The target is a DUF3572 domain-containing protein from Erythrobacteraceae.

Target sequence: MLFSLVTCGYLTIRNQGKDSVYVASEQAGALALAALGWILSDERRAQRFLDLTGLSPDGLRAAIGEASTHRAVFEFLESHEPDLIAAAEAQGVPPETLIRAGQELSR

Starting minibinder sequence: QRRLRRLLERLSIYGAIFEALRRSNIDPDILRQLRRFAREQLREALEEEEEEDEEEVEEELRRFFRRTGALYYWFVRTRGGRIIIIPIRQ

In silico complex, binder last:
Amino acid sequence: MLFSLVTCGYLTIRNQGKDSVYVASEQAGALALAALGWILSDERRAQRFLDLTGLSPDGLRAAIGEASTHRAVFEFLESHEPDLIAAAEAQGVPPETLIRAGQELSR
Amino acid sequence: QRRLRRLLERLSIYGAIFEALRRSNIDPDILRQLRRFAREQLREALEEEEEEDEEEVEEELRRFFRRTGALYYWFVRTRGGRIIIIPIRQ
Repeated sequence: MLFSLVTCGYLTIRNQGKDSVYVASEQAGALALAALGWILSDERRAQRFLDLTGLSPDGLRAAIGEASTHRAVFEFLESHEPDLIAAAEAQGVPPETLIRAGQELSR
Repeated sequence: QRRLRRLLERLSIYGAIFEALRRSNIDPDILRQLRRFAREQLREALEEEEEEDEEEVEEELRRFFRRTGALYYWFVRTRGGRIIIIPIRQ
């Protein structure tokens, strides 16, 4: 259910509740941060993300570890399909992987 | 210099991302890609600056990274056009 490594790790993780949940949570957050790195690679896109979340640059830096920040990353990408596709390509994963990661953090 | 300040703010966020991911079991290839994103942004910004500002930009970068802490990438273009990448530690 909640399982993946950023590249191909989901395929190697058995579907076991406790350990798999911890790994999936960590990986969903890591996928969010990698996608955030892609968001920040373009000035206009980065500014739009900050505007939509209401975060200052220092605020985002301080909130890097927050689940709400990770969720906001996926929400941003899912609202703009071309961005979602490009972010997934930058990480070498299908867009469905990012969608699943966002769903995991929304629960 | 407004553009440079906005870039430095984004680079400081990359520092926090790298620190968070360094503690995780994430694929090292993803960390390399993120470092490439940060490096490319700095290179593009420096290429867009006027030539007479190059040394001033370099000094501003060093000053900014010193004041904001050790979690940032240093991307510094030398007089010969080389880009120096200083890894972020913490």

All structures and binding effects described here are computed, not measured.

The swap S24K weakens predicted binding relative to the starting design, which remains the incumbent, the best design so far. In a binder loop, S24 only grazes target E26, whereas the longer lysine rests against target A30. The binder shifts, bringing its I17 onto target I64 and its Q33 into a hydrogen bond with the backbone of target A90. These added contacts do not explain the decline.

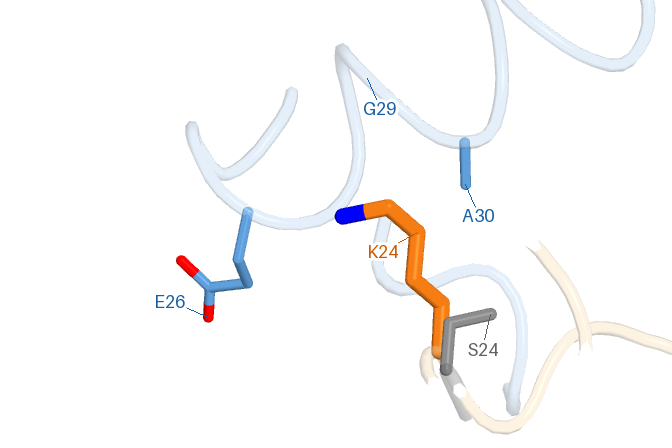
S24K near target E26, G29 and A30, with the old side chain in gray, the new one in orange and target residues in blue. These views use one predicted model apiece and draw its polar contacts as dashes; the text goes by what most predictions agree on, which may be fewer bonds.

Versus the incumbent, L34Y is predicted to bind worse. L34, on the binder's second helix, lies against target A34 and G37, and tyrosine keeps only the first contact. As the pose moves, binder R10 leaves target E43 and binder A16 leaves target I64. Such small target residues let a helix approach closely, and the bulky ring may not suit that spacing.

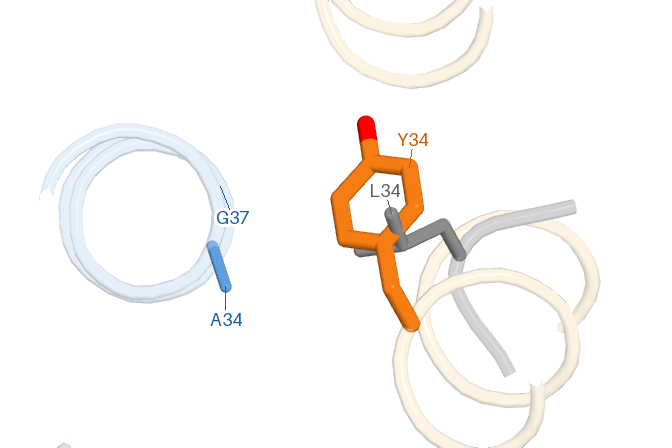
L34Y beside target A34 and G37, with the old binder overlaid on the new pose.

Introducing Q41A leaves predicted affinity about the same, so the incumbent stays. On the second helix, binder Q41 hydrogen-bonds to the backbone of target L40 and touches target S41, while alanine retains only the S41 contact. In the shifted pose, binder I17 gains target I64 and binder L34 loses target G37. The glutamine's hydrogen bond appears dispensable.

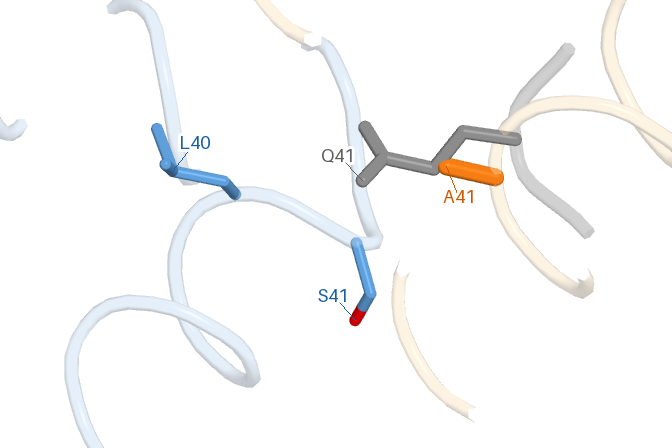
Q41A beside target L40 and S41, with the old binder overlaid on the new pose.

Against the target, R6F/S12E/E44Q makes for a better predicted binder and becomes the incumbent. On the binder's first helix, R6 forms a salt bridge with target E43, whereas F6 spreads across target E43, A46, Q47 and L50. Binder R3 takes over the salt bridge. Binder S12 only brushes target R61, but E12 lies against it and pairs with its charge, although close to the negative target D58. Binder position 44 has no lasting contact either way.

The pose also adjusts: binder I17 reaches target I64, binder Q41 hydrogen-bonds to the backbone of target S41, and binder L34 loses target A34. Burying an aromatic ring while preserving a salt bridge is a plausible benefit, but no single swap can be credited.

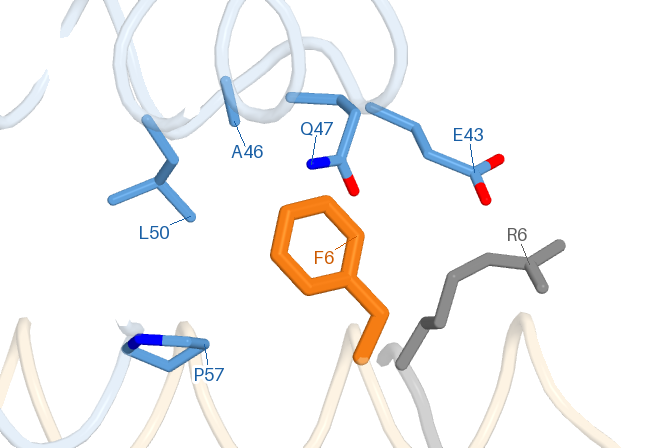
R6F among target E43, A46, Q47, L50 and P57.

The Q41T variant, modelled with the target, is seemingly a stronger binder and is carried forward. Binder Q41 touches target S41 and hydrogen-bonds to its backbone, while the shorter threonine merely skims target L40. The binder resettles, with its I30 meeting target Q91, its L34 target A34, and its F37 target G37. The gain may therefore come from better seating of the second helix, more than from threonine's own contact.

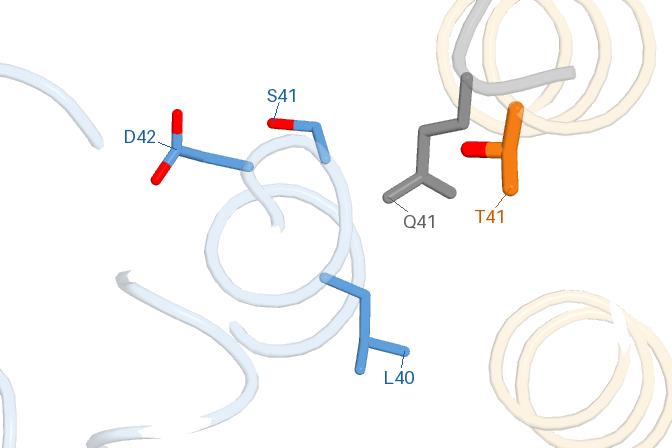
Q41T next to target L40, S41 and D42.

With E12R/A20Q/I26F, predicted binding is greatly weakened relative to the incumbent. Arginine at binder position 12 removes the like-charge pairing with target D58 but hardly reaches target R61. Binder Q20 presses on target L33, where alanine only grazes L33 and I64, and binder F26 keeps the loop's contact with target A30. The larger side chains may be hard to accommodate, but the contacts show no clear cause.

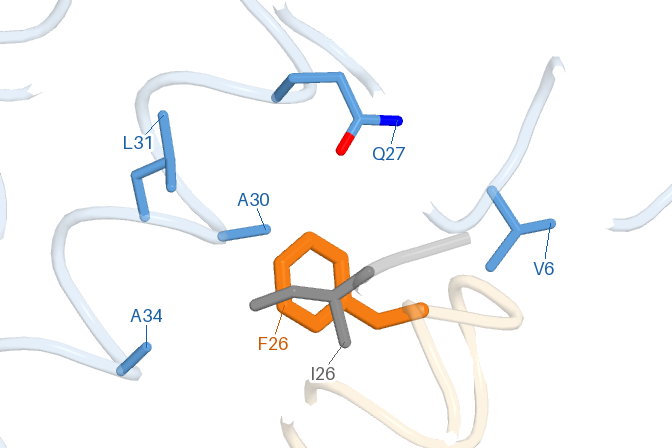
I26F near target V6, Q27, A30, L31 and A34.

Versus the incumbent, R10K is expected to bind about equally well and is not adopted. Both side chains reach from the first helix to lie on target L40 and hydrogen-bond to its backbone. Lysine gives up target E43, and binder F6 loses target Q47. A long, positive hydrogen-bond donor seems sufficient here.

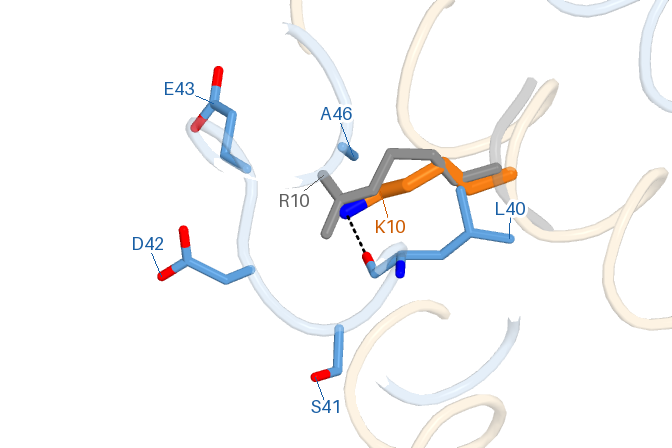
R10K alongside target L40, S41, D42, E43 and A46.

Introducing N25D leaves computed affinity essentially unchanged, and the incumbent stands. This binder loop residue trades a faint touch on target T7 for an equally faint one on target Q27. It probably sits too far out on the rim for the added negative charge to matter.

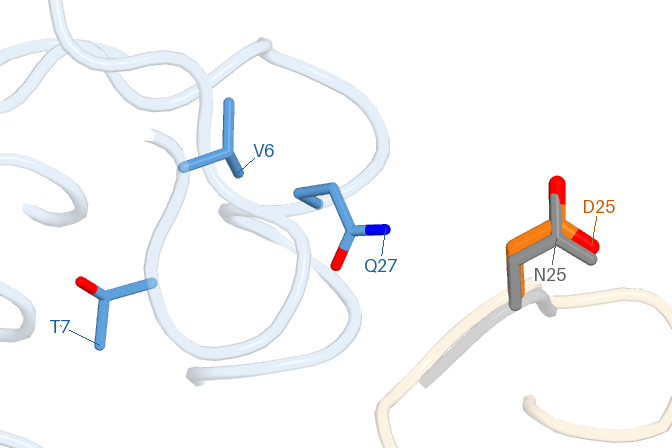
N25D near target V6, T7 and Q27.

Against the target, L34A makes for a far worse binder in the prediction. Leucine covers target A34 and G37, but alanine is too short to hold any contact. Binder F37 loses target S41 and replaces binder I30 on target Q91, while binder E48 approaches the like-charged target E43. Taken with L34Y, this suggests that the shallow patch needs a nonpolar side chain of closely matched size.

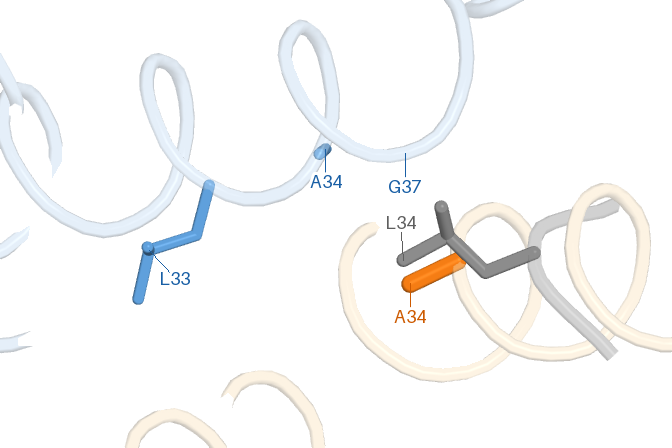
L34A facing target L33, A34 and G37.

The I17Y/I30S/R67Y variant, as modelled, is seemingly a much weaker binder. It cannot be placed reliably, so its new contacts are unknown. In the incumbent, binder I17 sits on target L33 and L36, binder I30 meets target Q91, and R67 on the binder's third helix has no steady partner. Crowding at position 17 and lost nonpolar bulk at 30 are both plausible causes.

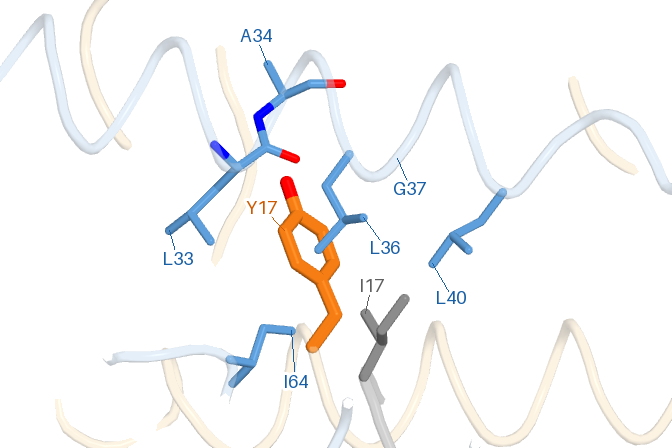
I17Y among target L33, A34, L36, G37, L40 and I64.

With E12F, predicted binding is about unchanged relative to the incumbent, which is retained. By this stage binder E12 lacks its salt bridge to target R61 but still lies near target D58. Phenylalanine removes that possible repulsion and, in a shifted pose, only brushes R61. Position 12 seems to contribute little in this background.

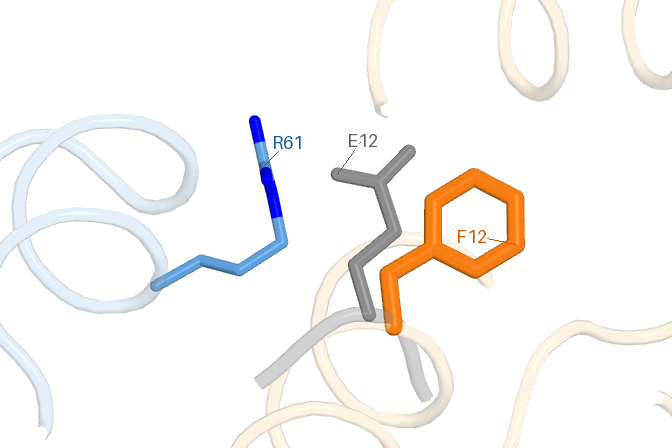
E12F beside target R61, with the old binder overlaid on the new pose.

Versus the incumbent, I13S is predicted to bind far worse, and no dependable pose emerges. From the first helix, binder I13 nestles among target L40, P57, L60 and R61, a largely nonpolar pocket. Small, polar serine would probably leave it underfilled and bury a hydroxyl with few partners. Because this swap comes alone, it marks I13 as a likely anchor.

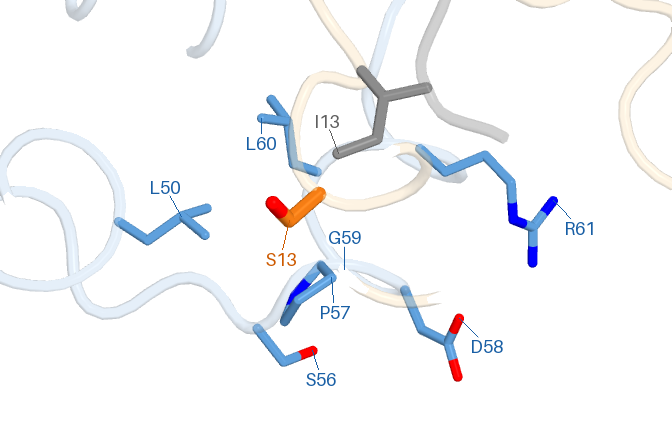
I13S near target L50, P57, L60 and R61, with the variant superimposed on the earlier design's pose.

Introducing F6V/A16M/Q33A sharply decreases predicted affinity and leaves the binding geometry uncertain. In the incumbent, binder F6 covers target E43, A46, Q47 and L50, binder A16 fits against target I64, and binder Q33 just reaches target A90. Valine may cover too little of the ring's patch, or methionine may overfill a gap suited to alanine. The effects cannot be separated.

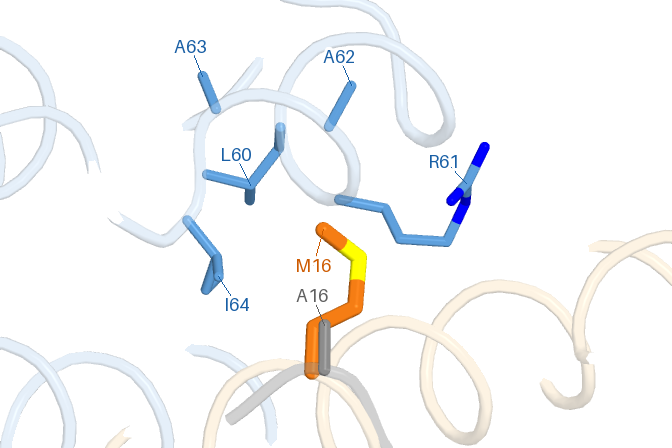
A16M near target L60, R61 and I64, with the variant superimposed on the earlier design's pose.

Against the target, Y14M/I30V/L34I makes for a worse predicted binder. Y14, on the binder's first helix, lies on target G37 and L40 and hydrogen-bonds to the backbone of target G37 and S41. Methionine touches target L40 and S41 but has no hydroxyl for those bonds. Binder V30 loses the isoleucine's contact with target Q91 and only grazes target A34, while binder I34 skims the patch that leucine covers.

In the shifted pose, binder R10 gains target A46, and binder Q33 contacts target Q91 and hydrogen-bonds to its backbone. Binder E12 moves away from target D58, but binder A16 and F37 lose target I64 and S41, respectively. The lost tyrosine bonds and looser packing probably outweigh the gains.

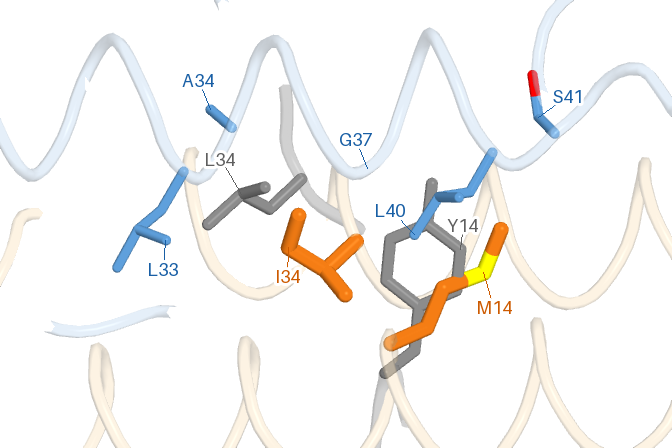
Y14M/L34I against target L33, A34, G37, L40 and S41, with the old binder overlaid on the new pose.

The I17M/L21K/L34A variant is modelled as a far weaker binder, with no trustworthy placement. In the incumbent, binder I17 rests on target L33 and L36, binder L21 on target A30 and L33, and binder L34 on target A34 and G37. L34A is already very costly alone. Lysine's charge may also suit this nonpolar strip poorly, but the first two swaps cannot be judged individually.

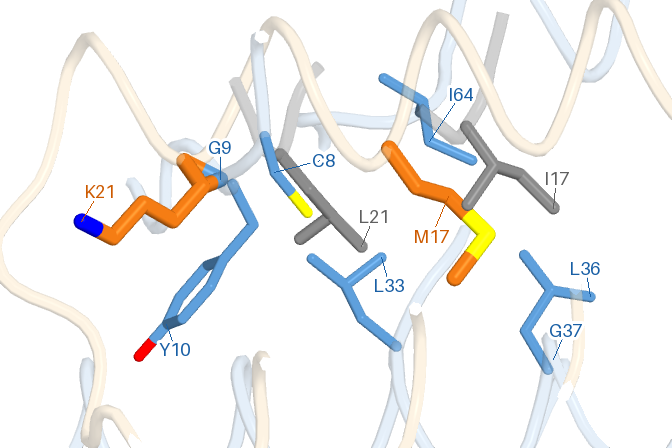
I17M/L21K with target residues including L33, L36, G37 and I64.

With R10H/I13A/A16I, predicted binding is much weakened relative to the incumbent, and the new contacts cannot be assigned. Histidine may fall short of the target L40 backbone that binder R10 bonds to, and isoleucine may crowd target I64 where binder A16 fits. Alanine at position 13 would underfill the pocket around target L60, consistent with I13S, though any of the swaps could contribute.

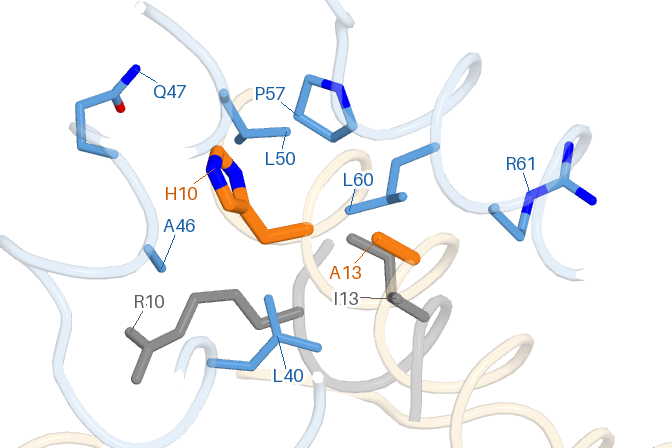
R10H/I13A near target L40, A46, P57, L60 and R61, with the variant superimposed on the earlier design's pose.

Versus the incumbent, R10N/N25Q/I30T is expected to bind far worse and yields no reliable complex. Binder N25 only brushes target T7 and tolerates aspartate, so suspicion falls on the other swaps. Asparagine lacks the charge and reach that binder R10 brings to target L40 and E43. Threonine offers less nonpolar surface than binder I30 sets against target Q91.

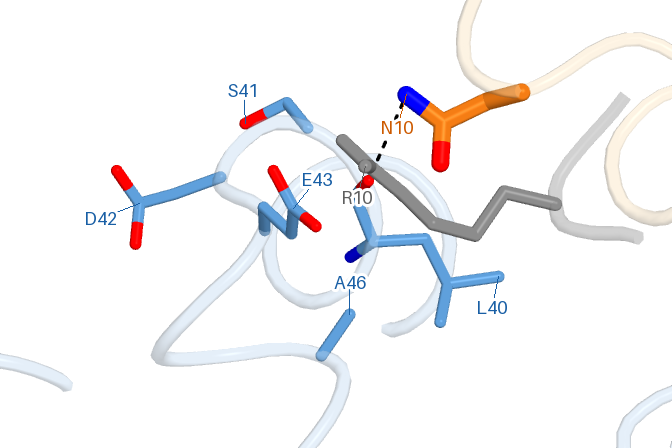
R10N alongside target L40, S41, D42, E43 and A46.

Introducing I13F/F37N/R67H greatly decreases computed affinity, leaving the pose unresolved. Phenylalanine may be too large for the pocket that binder I13 fills between target L40, P57, L60 and R61. F37, on the binder's second helix, spans target G37, W38, S41 and A90, a surface asparagine is unlikely to cover. Binder R67 has no stable target contact to lose, so the first two swaps are the likelier causes.

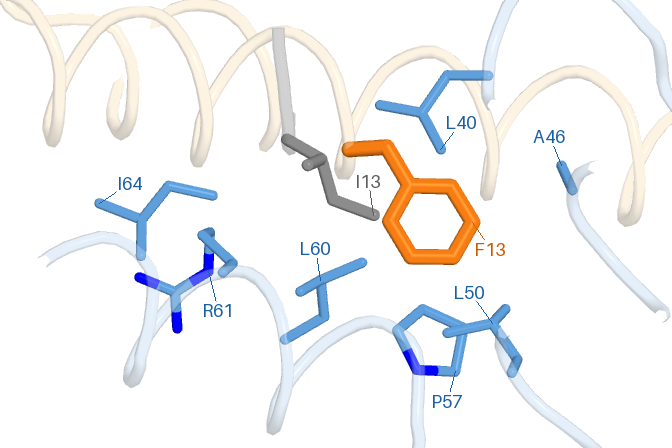
I13F among target L40, P57, L60, R61 and I64, with the variant superimposed on the earlier design's pose.

The best design overall carries R6F/S12E/Q41T/E44Q. It is predicted to bind far better than the start, and its interface is modelled with confidence.

Final sequence: QRRLRFLLERLEIYGAIFEALRRSNIDPDILRQLRRFARETLRQALEEEEEEDEEEVEEELRRFFRRTGALYYWFVRTRGGRIIIIPIRQ

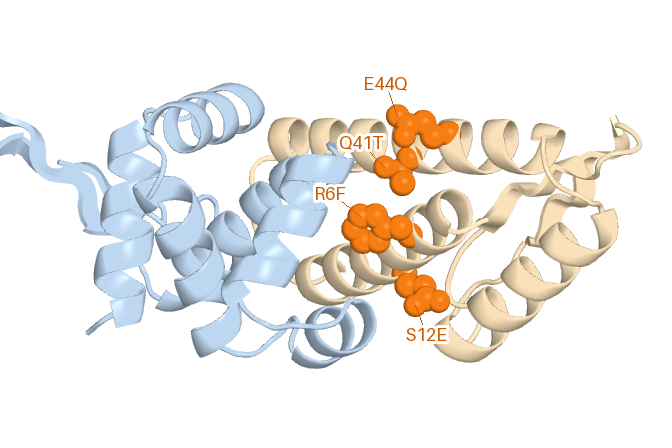
The whole final complex, with the target in pale blue, the binder in pale orange and side chains that differ from the start as orange spheres.

The predictions favor two binder helices presenting a closely fitted, mostly nonpolar face. The clearest requirements, each isolated by a single swap, are binder I13 in the pocket of target L40, P57, L60 and R61, and binder L34 over target A34 and G37. Combined swaps give less direct support to aromatic rings at binder positions 6 and 37, aliphatic side chains at 17, 21 and 30, and a small residue at 16, opposite target I64.

The favored polar contacts mostly reach the target's backbone: binder Y14 bonds to target G37 and S41, and arginine or lysine at binder position 10 bonds to target L40. Binder R3 adds a salt bridge to target E43. At binder position 41, threonine is preferred to glutamine, apparently because the second helix then packs better, while positions 12 and 25 tolerate some change.

What the predictions most clearly disfavor is a small polar residue at binder position 13, and either a much smaller or a bulkier residue at 34. More tentatively, they argue against shortening position 10, enlarging 16, or putting polar side chains into the binder's nonpolar face.